The target is a bacterial hypoxanthine phosphoribosyltransferase.

Target sequence: MSSMREDVKEVLFSEDQLREKIREIGEQISRDYKDKDLLLVGILKGSVPFMADLLKEITIPCIMDFMAVSSYGNSSKTSGVVRILKDLDFEIENKHVLIVEDIIDSGITLSYLTDYLRGRGAESIEIAALLNKPEGRKVEISAKYIGFGVPDEFLVGYGLDYAEKYRNLPYIGILKEEVYK

Starting nanobody, numbered sequentially along the chain: DVQLVESGGGLVQAGGSLRLSCAASGFTISDYYMYWGRQAPGKGREWVSGIFPITGLKAYASSVKGRFTISRDNAKNTLYLQMNNLKPEDTALYYCVKGAPGVYAYSFDDDAYVYWGQGTQVTVSS

Predicted structure:
């Protein structure tokens, strides 16, 4: 049995680097959303570590929830079909929604969710993304809060997975090609 | 009855431009994800560009990004594709697609819930 670390080519962001960046983002969010009804919406499953750590760095009243979407069609060669598997527990009319996501790659899922939540009456919709991978972008969409820019590589750890593996790594790293080919 | 009628195709030299139109009837285009697909001779169907119903956010395949622009006129219930700097590899039958209700789709893998027109031919000469 190989260890997960043996499958990682290079560590991009250590646990400490992630912690410090998330603290900075949480401080910014706390200032920007002062006196607003803030709802954090994490996108299952990859956003869980980021959401958990970010939530603790937000010093104003807020509520949190999660959504889960399917990757219908399962093909990276065409646009995927997005379907909601878990919706929000709360009415969002007049709430300020901050979508919390681990990585923006194509932007298709976030575009779908933004469109959906706007139709549900959100007062504002913004995105906090730990990672930004602009080379994969298919949609003109941007995050208000971005942790790190990343290269066009296969990333794992801190919620990011390959076949549901590696989510529990406390850092973010590049997966070796021989693991996913 | 849902109908999608594409027009604006034709023969054009490489580097040229065309504007495709898709007149929709039987539904309101601003209620649905709308997109353009194309099929080149001997190839499978390819997603080209889509527009989200409420936000109007636009998505593009990497092969056309920067050259093609999707848009819509909700008052005329019409979808458009402005195609600039055309290349011979853009030669294909182009058709507009009404996405499935309640499901946003970019793929042709689930034909049961999507509608498309007859298409309009675009031929780009070198």
């Amino acid at each position: 049995m190989s260890s997960m670390r043996e499958d990682v080519k290079e560590v991009l962001f250590s646990e400490d680097q992630l912690r410090e960046k998330i603290r900075e983002i949480g401080e910014q969010i706390s200032r920007d959303y002062k006196d607003k009804d803030l709802l954090l919406v994490g996108i299952l499953k990859g956003s869980v570590p980021f959401m958990a750590d970010l939530l603790k760095e937000i010093t104003i009243p807020c509520i949190m929830d999660f959504m889960a979407v399917s990757s219908y069609g399962n093909s990276s060669k065409t646009s995927g079909v997005v379907r909601i598997l878990k919706d929000l527990d709360f009415e969002i009319e007049n709430k300020h929604v901050l979508i919390v996501e681990d990585i923006i790659d194509s932007g298709i899922t976030l575009s779908y969710l933004t469109d959906y939540l706007r139709g549900r009456g959100a007062e504002s919709i913004e995105i906090a993304a730990l990672l930004n991978k602009p080379e994969g972008r298919k949609v003109e969409i941007s995050a208000k809060y971005i942790g790190f820019g990343v290269p066009d590589e296969f990333l794992v750890g801190y919620g990011l997975d390959y076949a549901e593996k590696y989510r529990n790594l406390p850092y973010i790293g590049i997966l070796k090609e021989e693991v996913y080919k | 009855d849902v109908q999608l009628v594409e027009s604006g195709g034709g023969l054009v030299q490489a580097g040229g431009s065309l504007r495709l139109s898709c007149a929709a009837s039987g539904f309101t285009i601003s209620d649905y994800y709308m997109y353009w697909g194309r099929q080149a001779p001997g190839k499978g169907r390819e997603w080209v560009s889509g527009i989200f119903p409420i936000t109007g956010l636009k998505a593009y395949a990497s092969s056309v990004k920067g050259r093609f622009t999707i848009s819509r006129d909700n008052a005329k219930n019409t979808l458009y594709l402005q195609m600039n700097n055309l290349k011979p590899e853009d030669t294909a039958l182009y058709y507009c697609v009404k996405g499935a209700p309640g499901v946003y789709a970019y793929s042709f893998d689930d034909d049961a819930y999507v509608y498309w027109g007859q298409g309009t031919q675009v031929t780009v000469s070198s």

All structures and binding effects here are model predictions, and experiments might show something different.

## Design 1

Phe52→Arg weakened predicted binding relative to the starting nanobody, the first baseline. In the binder's CDR2, Phe52 had rested against Ser111, Tyr112 and Asp115 on a target helix. With arginine, the complex could not be modelled reliably. A flexible, charged side chain probably suited this patch less than a flat, nonpolar ring, despite the nearby aspartate.

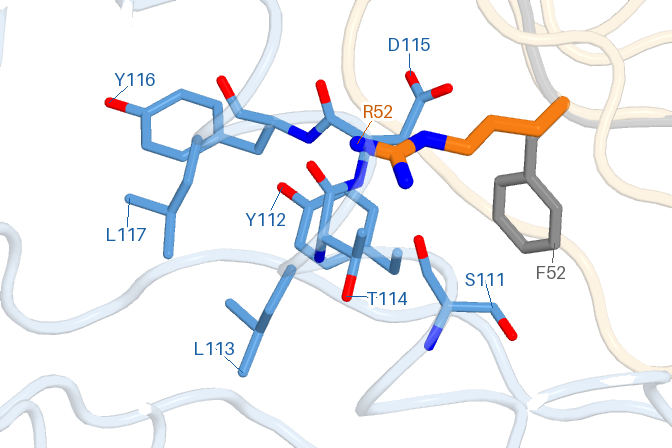
Phe52→Arg overlaid on the baseline pose near target Ser111, Tyr112 and Asp115, with the old side chain gray, the new one orange and target residues blue. Dashes in these pictures mark polar contacts in a single prediction; the text follows the consensus of the predictions, so the two can differ.

## Design 2

Tyr104→Asn came out behind in the prediction. This CDR3 tyrosine had made a backbone-to-backbone hydrogen bond with target Val82, lain against Tyr112 and hydrogen-bonded to Asp115. The variant's placement was uncertain. Asparagine can form hydrogen bonds, but it is short and lacks a ring, so it plausibly could not cover the same surface.

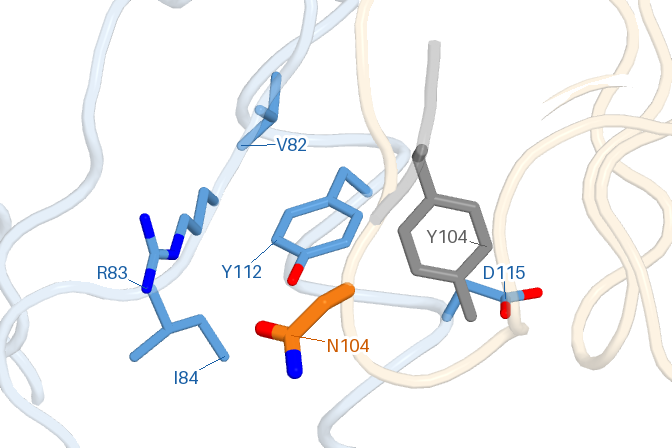
Tyr104→Asn overlaid on the baseline pose, with target Val82, Tyr112 and Asp115.

## Design 3

Phe52→Leu + Ala100→Pro + Tyr104→Phe gave a poorer predicted binder. The changes removed the ring facing the target helix at 52, stiffened CDR3 at a position with no steady target contact, and took away the hydroxyl at 104. No dependable binding arrangement emerged, and this design alone could not show which change was responsible.

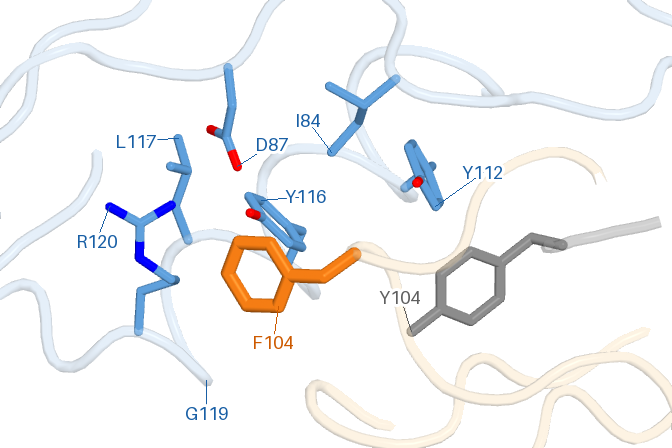
Tyr104→Phe from this design, overlaid on the baseline pose near target Ile84, Tyr112 and Tyr116.

## Design 4

Phe52→Leu on its own was computed to be unfavorable. Leucine kept the position hydrophobic, yet the model could no longer place the binder with confidence. Together with the arginine result, this suggested that target Ser111, Tyr112 and Asp115 need the broad face of a ring. This change could have been enough to account for design 3.

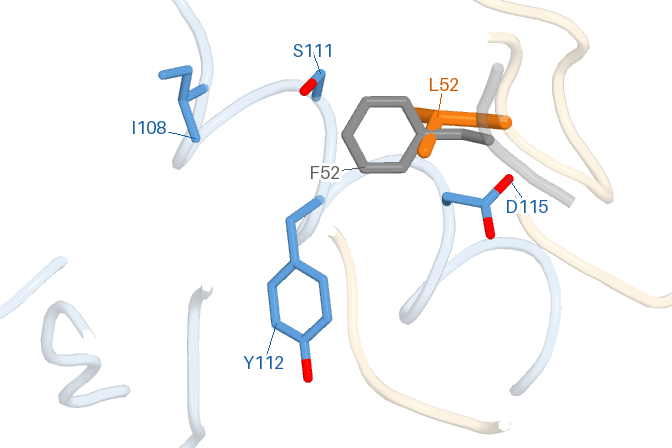
Phe52→Leu beside target Ile108, Ser111, Tyr112 and Asp115.

## Design 5

With Ala59→Asp, predicted binding was much weaker. The CDR2 alanine had only grazed Lys138 and Val139 in a target loop, but its neighbor, binder Tyr60, made a backbone hydrogen bond with Lys138. The variant had no trustworthy pose. Although aspartate might seem a partner for the lysine, its extra bulk and the cost of burying a charge may have disturbed this close approach.

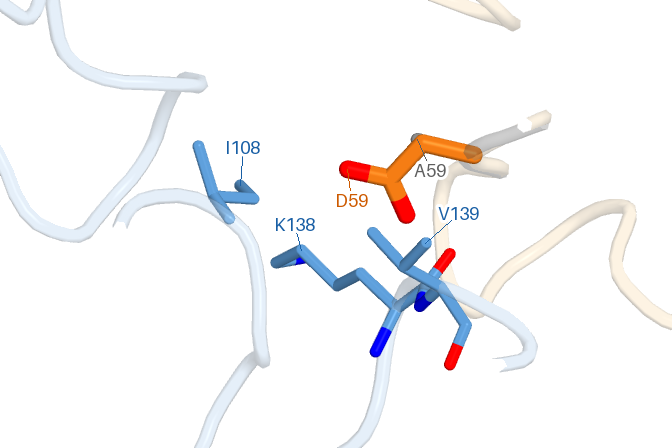
Ala59→Asp overlaid on the baseline pose, with target Ile108, Lys138 and Val139.

## Design 6

Pro53→His + Tyr106→Pro + Ser107→Leu was predicted to weaken binding. Binder Pro53 had touched target Asp115, Tyr106 had lain across Ser79, Gly80 and Ile108, and Ser107 had brushed Thr78 and Ser79. The new contacts could not be established. Trading a large ring for a backbone-restricting proline at 106 was one plausible cause, though the three changes were not separated.

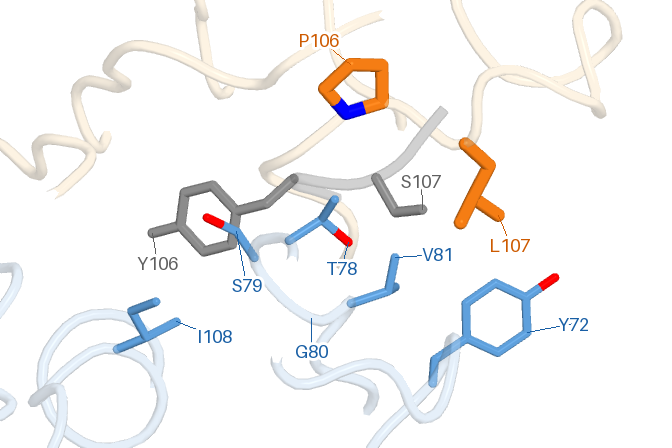
Tyr106→Pro + Ser107→Leu overlaid on the baseline pose near target Thr78, Ser79, Gly80 and Ile108.

## Design 7

Ile54→Pro was unfavorable in the prediction. In CDR2, Ile54 had hydrogen-bonded through its backbone to target Asp115 and sat against Asp115, Arg118 and Gly119. Proline has no backbone NH to donate and offers less nonpolar reach. Either could explain the result, although the modelled complex was too uncertain to tell.

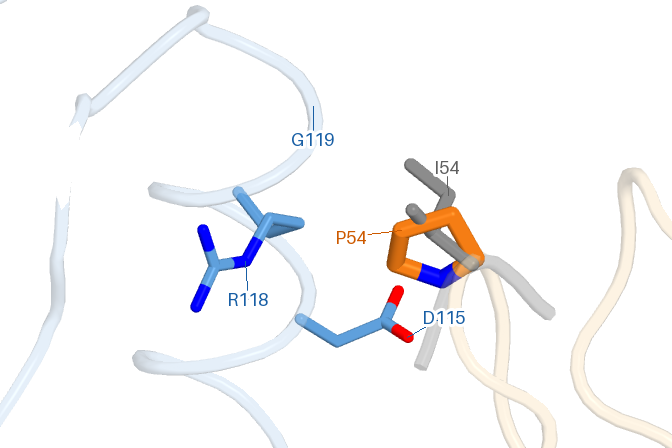
Ile54→Pro overlaid on the baseline pose, with target Asp115, Arg118 and Gly119.

## Design 8

Ala59→Tyr made the nanobody a poorer predicted binder. A large ring replaced the methyl group that had skimmed target Lys138 and Val139, and no well-defined pose resulted. Since tyrosine is uncharged, limited room seemed a likelier common explanation at this position than charge alone.

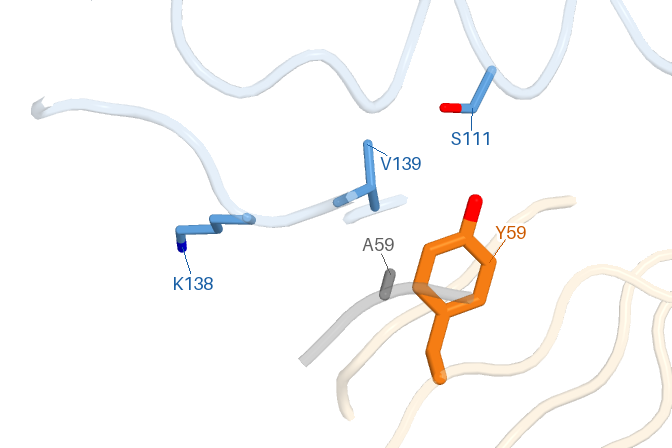
Ala59→Tyr near target Ser111, Lys138 and Val139.

## Design 9

Ile54→Thr + Lys58→Thr + Tyr106→Gly fell behind the baseline in the prediction. The changes shortened the side chain facing target Arg118 and Gly119, removed a lysine in light contact with Lys138, Val139 and Glu140, and stripped away the ring over Ser79, Gly80 and Ile108. The binder's position became doubtful. Lost packing was a reasonable explanation, but it could not be assigned to one change.

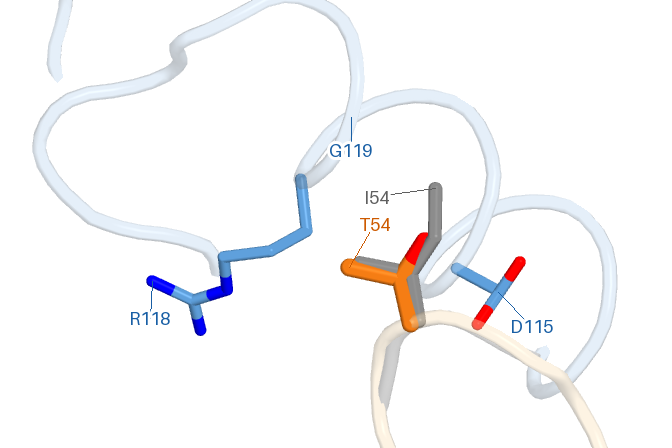
Ile54→Thr from this design, with target Asp115, Arg118 and Gly119.

## Design 10

Predicted binding was weaker with Ala59→His. Alanine's slight contact with target Lys138 and Val139 again gave way to an unresolved interface. Aspartate, tyrosine and histidine differ chemically but are all larger than alanine, which suggested that a position making little contact can still have little space to spare.

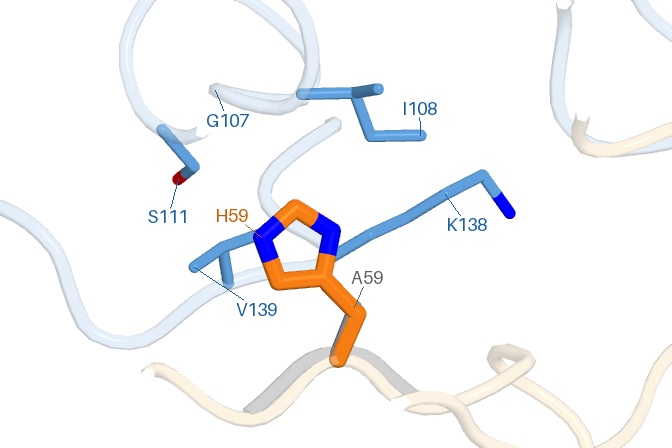
Ala59→His overlaid on the baseline pose near target Ile108, Ser111, Lys138 and Val139.

## Design 11

Tyr33→His was predicted to strengthen binding greatly, and it became the baseline. The CDR1 tyrosine had made no steady target contact, whereas histidine packed against target Tyr112.

Contacts also shifted in CDR3. Binder Tyr106 gained packing with target Val81 and Val82, and Ser107 formed a backbone-to-backbone hydrogen bond with Gly80, while Ala105 lost its contact with Val81. The smaller ring at 33 may have let CDR3 settle more closely along this target loop, so part of the benefit could have been indirect.

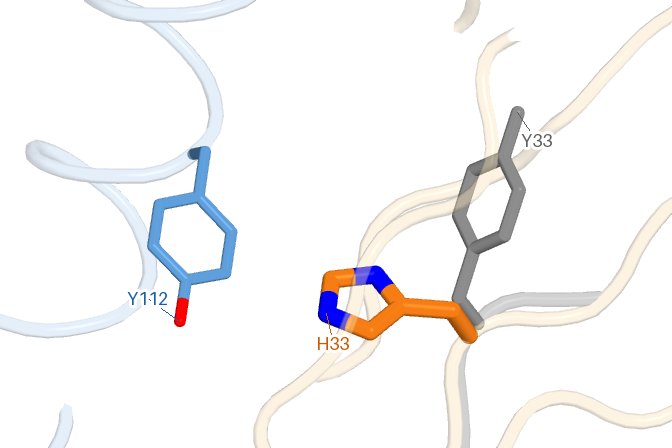
Tyr33→His beside target Tyr112.

## Design 12

Ile54→Thr, added to the His33 baseline, weakened predicted binding. Threonine kept the backbone hydrogen bond to target Asp115, added another from its side chain and still touched Arg118. However, it lost isoleucine's packing against Asp115 and Gly119. Nonpolar coverage of the helix appeared to be worth more here than an extra hydrogen bond, which must compete with water.

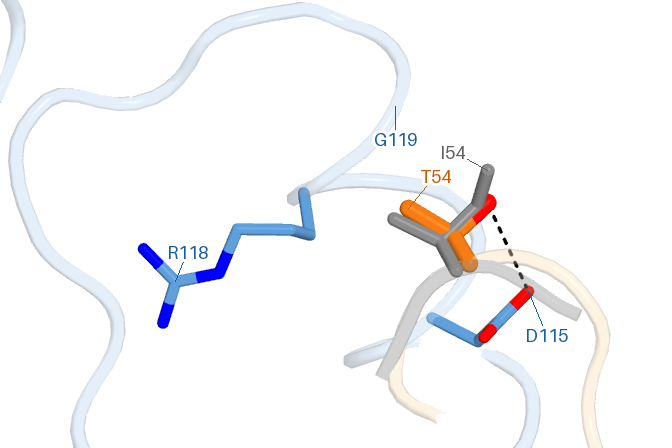
Ile54→Thr facing target Asp115, Arg118 and Gly119.

## Design 13

Pro53→Lys + Pro101→Glu + Tyr106→Trp came out ahead in the prediction, and all three changes entered the baseline. Binder Lys53 made only faint contact with target Asp115, where proline had packed. Glu101 in CDR3, like the proline before it, had no steady target contact. Trp106 preserved tyrosine's backbone hydrogen bond with Gly80 and its packing on Gly80, Val81 and Ile108, but not on Val82. Binder His33 also lost its contact with target Tyr112.

These contacts did not explain the gain. A larger ring or the removal of two prolines might have helped, but no change was tested alone.

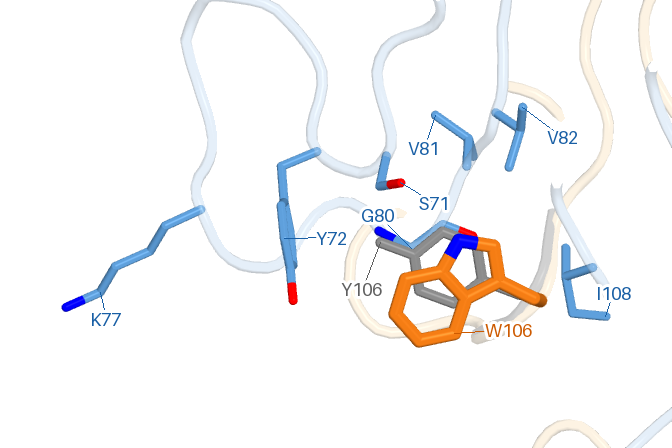
Tyr106→Trp from this design, with target Gly80, Val81, Val82 and Ile108.

## Design 14

Phe52→Arg, now on the updated baseline, was computed to be strongly unfavorable. Phenylalanine had still been seated on target Ser111, Tyr112 and Asp115, and arginine again left the binder without a credible placement. The changes elsewhere had apparently not relieved the need for this ring.

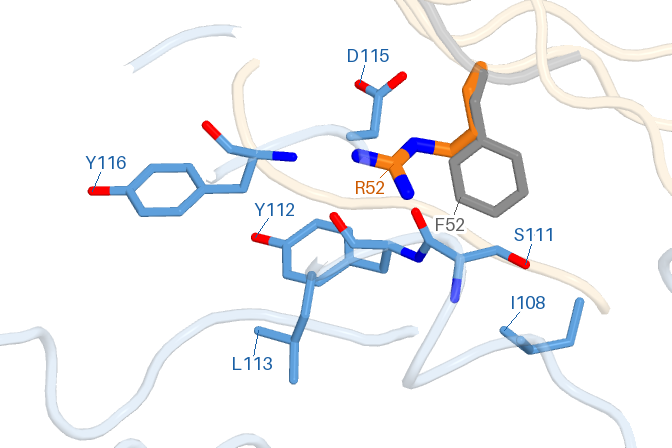
Phe52→Arg overlaid on the baseline pose near target Ile108, Ser111, Tyr112 and Asp115.

## Design 15

Thr55→Arg gave a far poorer predicted binder. This CDR2 threonine had nestled against target Thr114, Asp115 and Arg118, hydrogen-bonding to Asp115 through both backbone and side chain. The arginine variant could not be positioned reliably. Its long side chain probably could not reproduce those short-range interactions, and it would bring a positive charge close to Arg118.

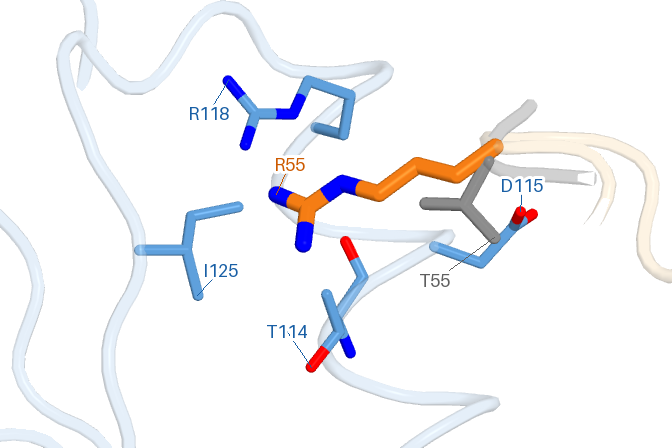
Thr55→Arg overlaid on the baseline pose, with target Thr114, Asp115 and Arg118.

## Design 16

With Tyr104→Phe, predicted binding was stronger, and the change was carried forward. Phenylalanine kept the backbone hydrogen bond with target Val82 and the packing against Ile108 and Tyr112. Elsewhere, binder Ser107 gained a hydrogen bond to the backbone of target Ser79, and binder Val103 lost contact with target Arg83.

In the preceding baseline, Tyr104 no longer had its original hydrogen bond to Asp115. Removing an unpaired hydroxyl from a largely nonpolar site may therefore have helped, while preserving the ring that asparagine had lacked. The same change had been part of design 3, but with different companions and a different baseline.

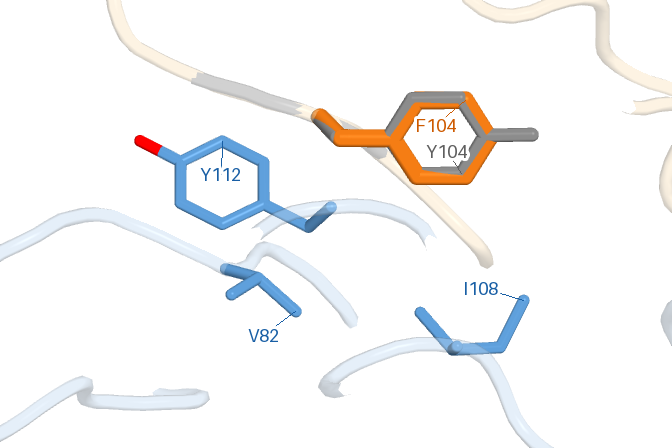
Tyr104→Phe with target Val82, Ile108 and Tyr112.

## Design 17

Trp106→His left predicted binding about the same, and the baseline kept tryptophan. Histidine retained the backbone-to-backbone hydrogen bond with target Gly80 and the packing on Gly80, Val81 and Ile108. Tryptophan's side-chain hydrogen bond to Gly80 disappeared, as did the one from binder Ser107 to target Ser79. A smaller ring seemed sufficient, and those side-chain bonds appeared dispensable.

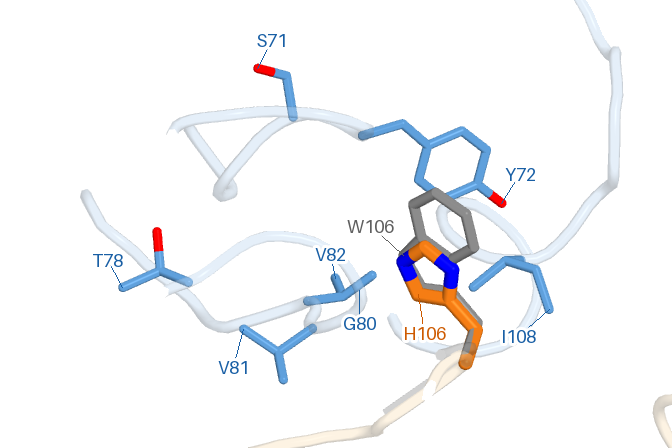
Trp106→His near target Gly80, Val81, Val82 and Ile108.

## Design 18

Leu57→Ala made no clear difference to predicted binding and was not adopted. The CDR2 leucine had packed against target Ser111, while alanine only brushed Val139. The hydrogen bond from binder Ser107 to target Ser79 was again lost. Leucine's contact thus seemed to contribute little, unlike that of Phe52 on the same helix.

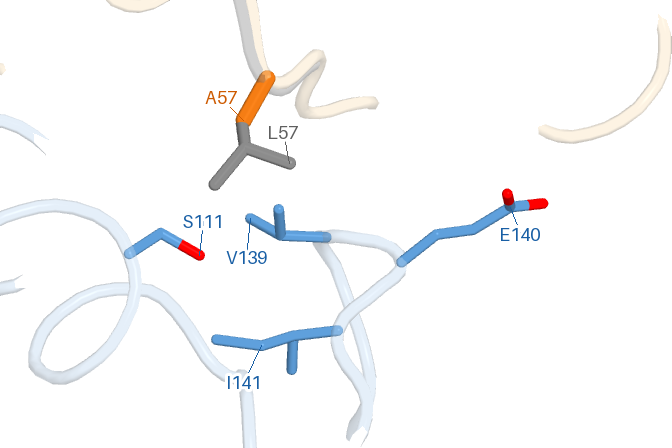
Leu57→Ala near target Ser111, Val139, Glu140 and Ile141.

## Final design

The best design was design 16, carrying Tyr33→His + Pro53→Lys + Pro101→Glu + Tyr104→Phe + Tyr106→Trp. Its predicted binding was much stronger than that of the starting nanobody, and its interface was modelled with confidence.

Final sequence: DVQLVESGGGLVQAGGSLRLSCAASGFTISDYHMYWGRQAPGKGREWVSGIFKITGLKAYASSVKGRFTISRDNAKNTLYLQMNNLKPEDTALYYCVKGAEGVFAWSFDDDAYVYWGQGTQVTVSS

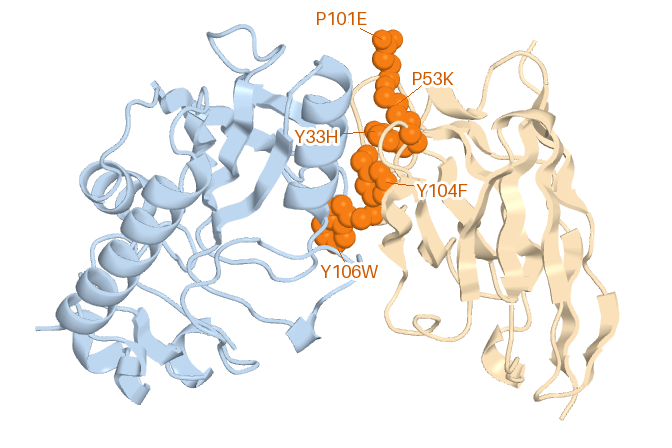
The whole final complex, with the target pale blue, the binder pale orange and the side chains that differ from the start as orange spheres.

## What the predictions favored

On the target helix from Ser111 to Gly119, the predictions favored a close-fitting CDR2: an aromatic ring at binder position 52, a nonpolar side chain with a free backbone NH at 54, and a small hydrogen-bonding threonine at 55 facing target Asp115.

Along the target's Ser79–Val82 loop, they favored backbone hydrogen bonds from CDR3 positions 104, 106 and 107, with rings at 104 and 106 reaching target Ile108. Phenylalanine was preferred at 104 in the later baseline, while tryptophan and histidine served about equally at 106. Histidine in place of tyrosine at 33 gave the one large computed gain from a single change, possibly by helping CDR3 settle.

Binder Tyr60 and Lys65 also hydrogen-bonded to the backbone of target Lys138 and Arg137, and binder Asp110 and Tyr113 to target Asn74 and Arg83, but none of these positions was varied. Position 57 tolerated alanine.

The predictions argued against enlarging Ala59, removing the ring at 52 or 104, putting proline or threonine at 54, and introducing arginine at 52 or 55, even with the target's Asp115 so close.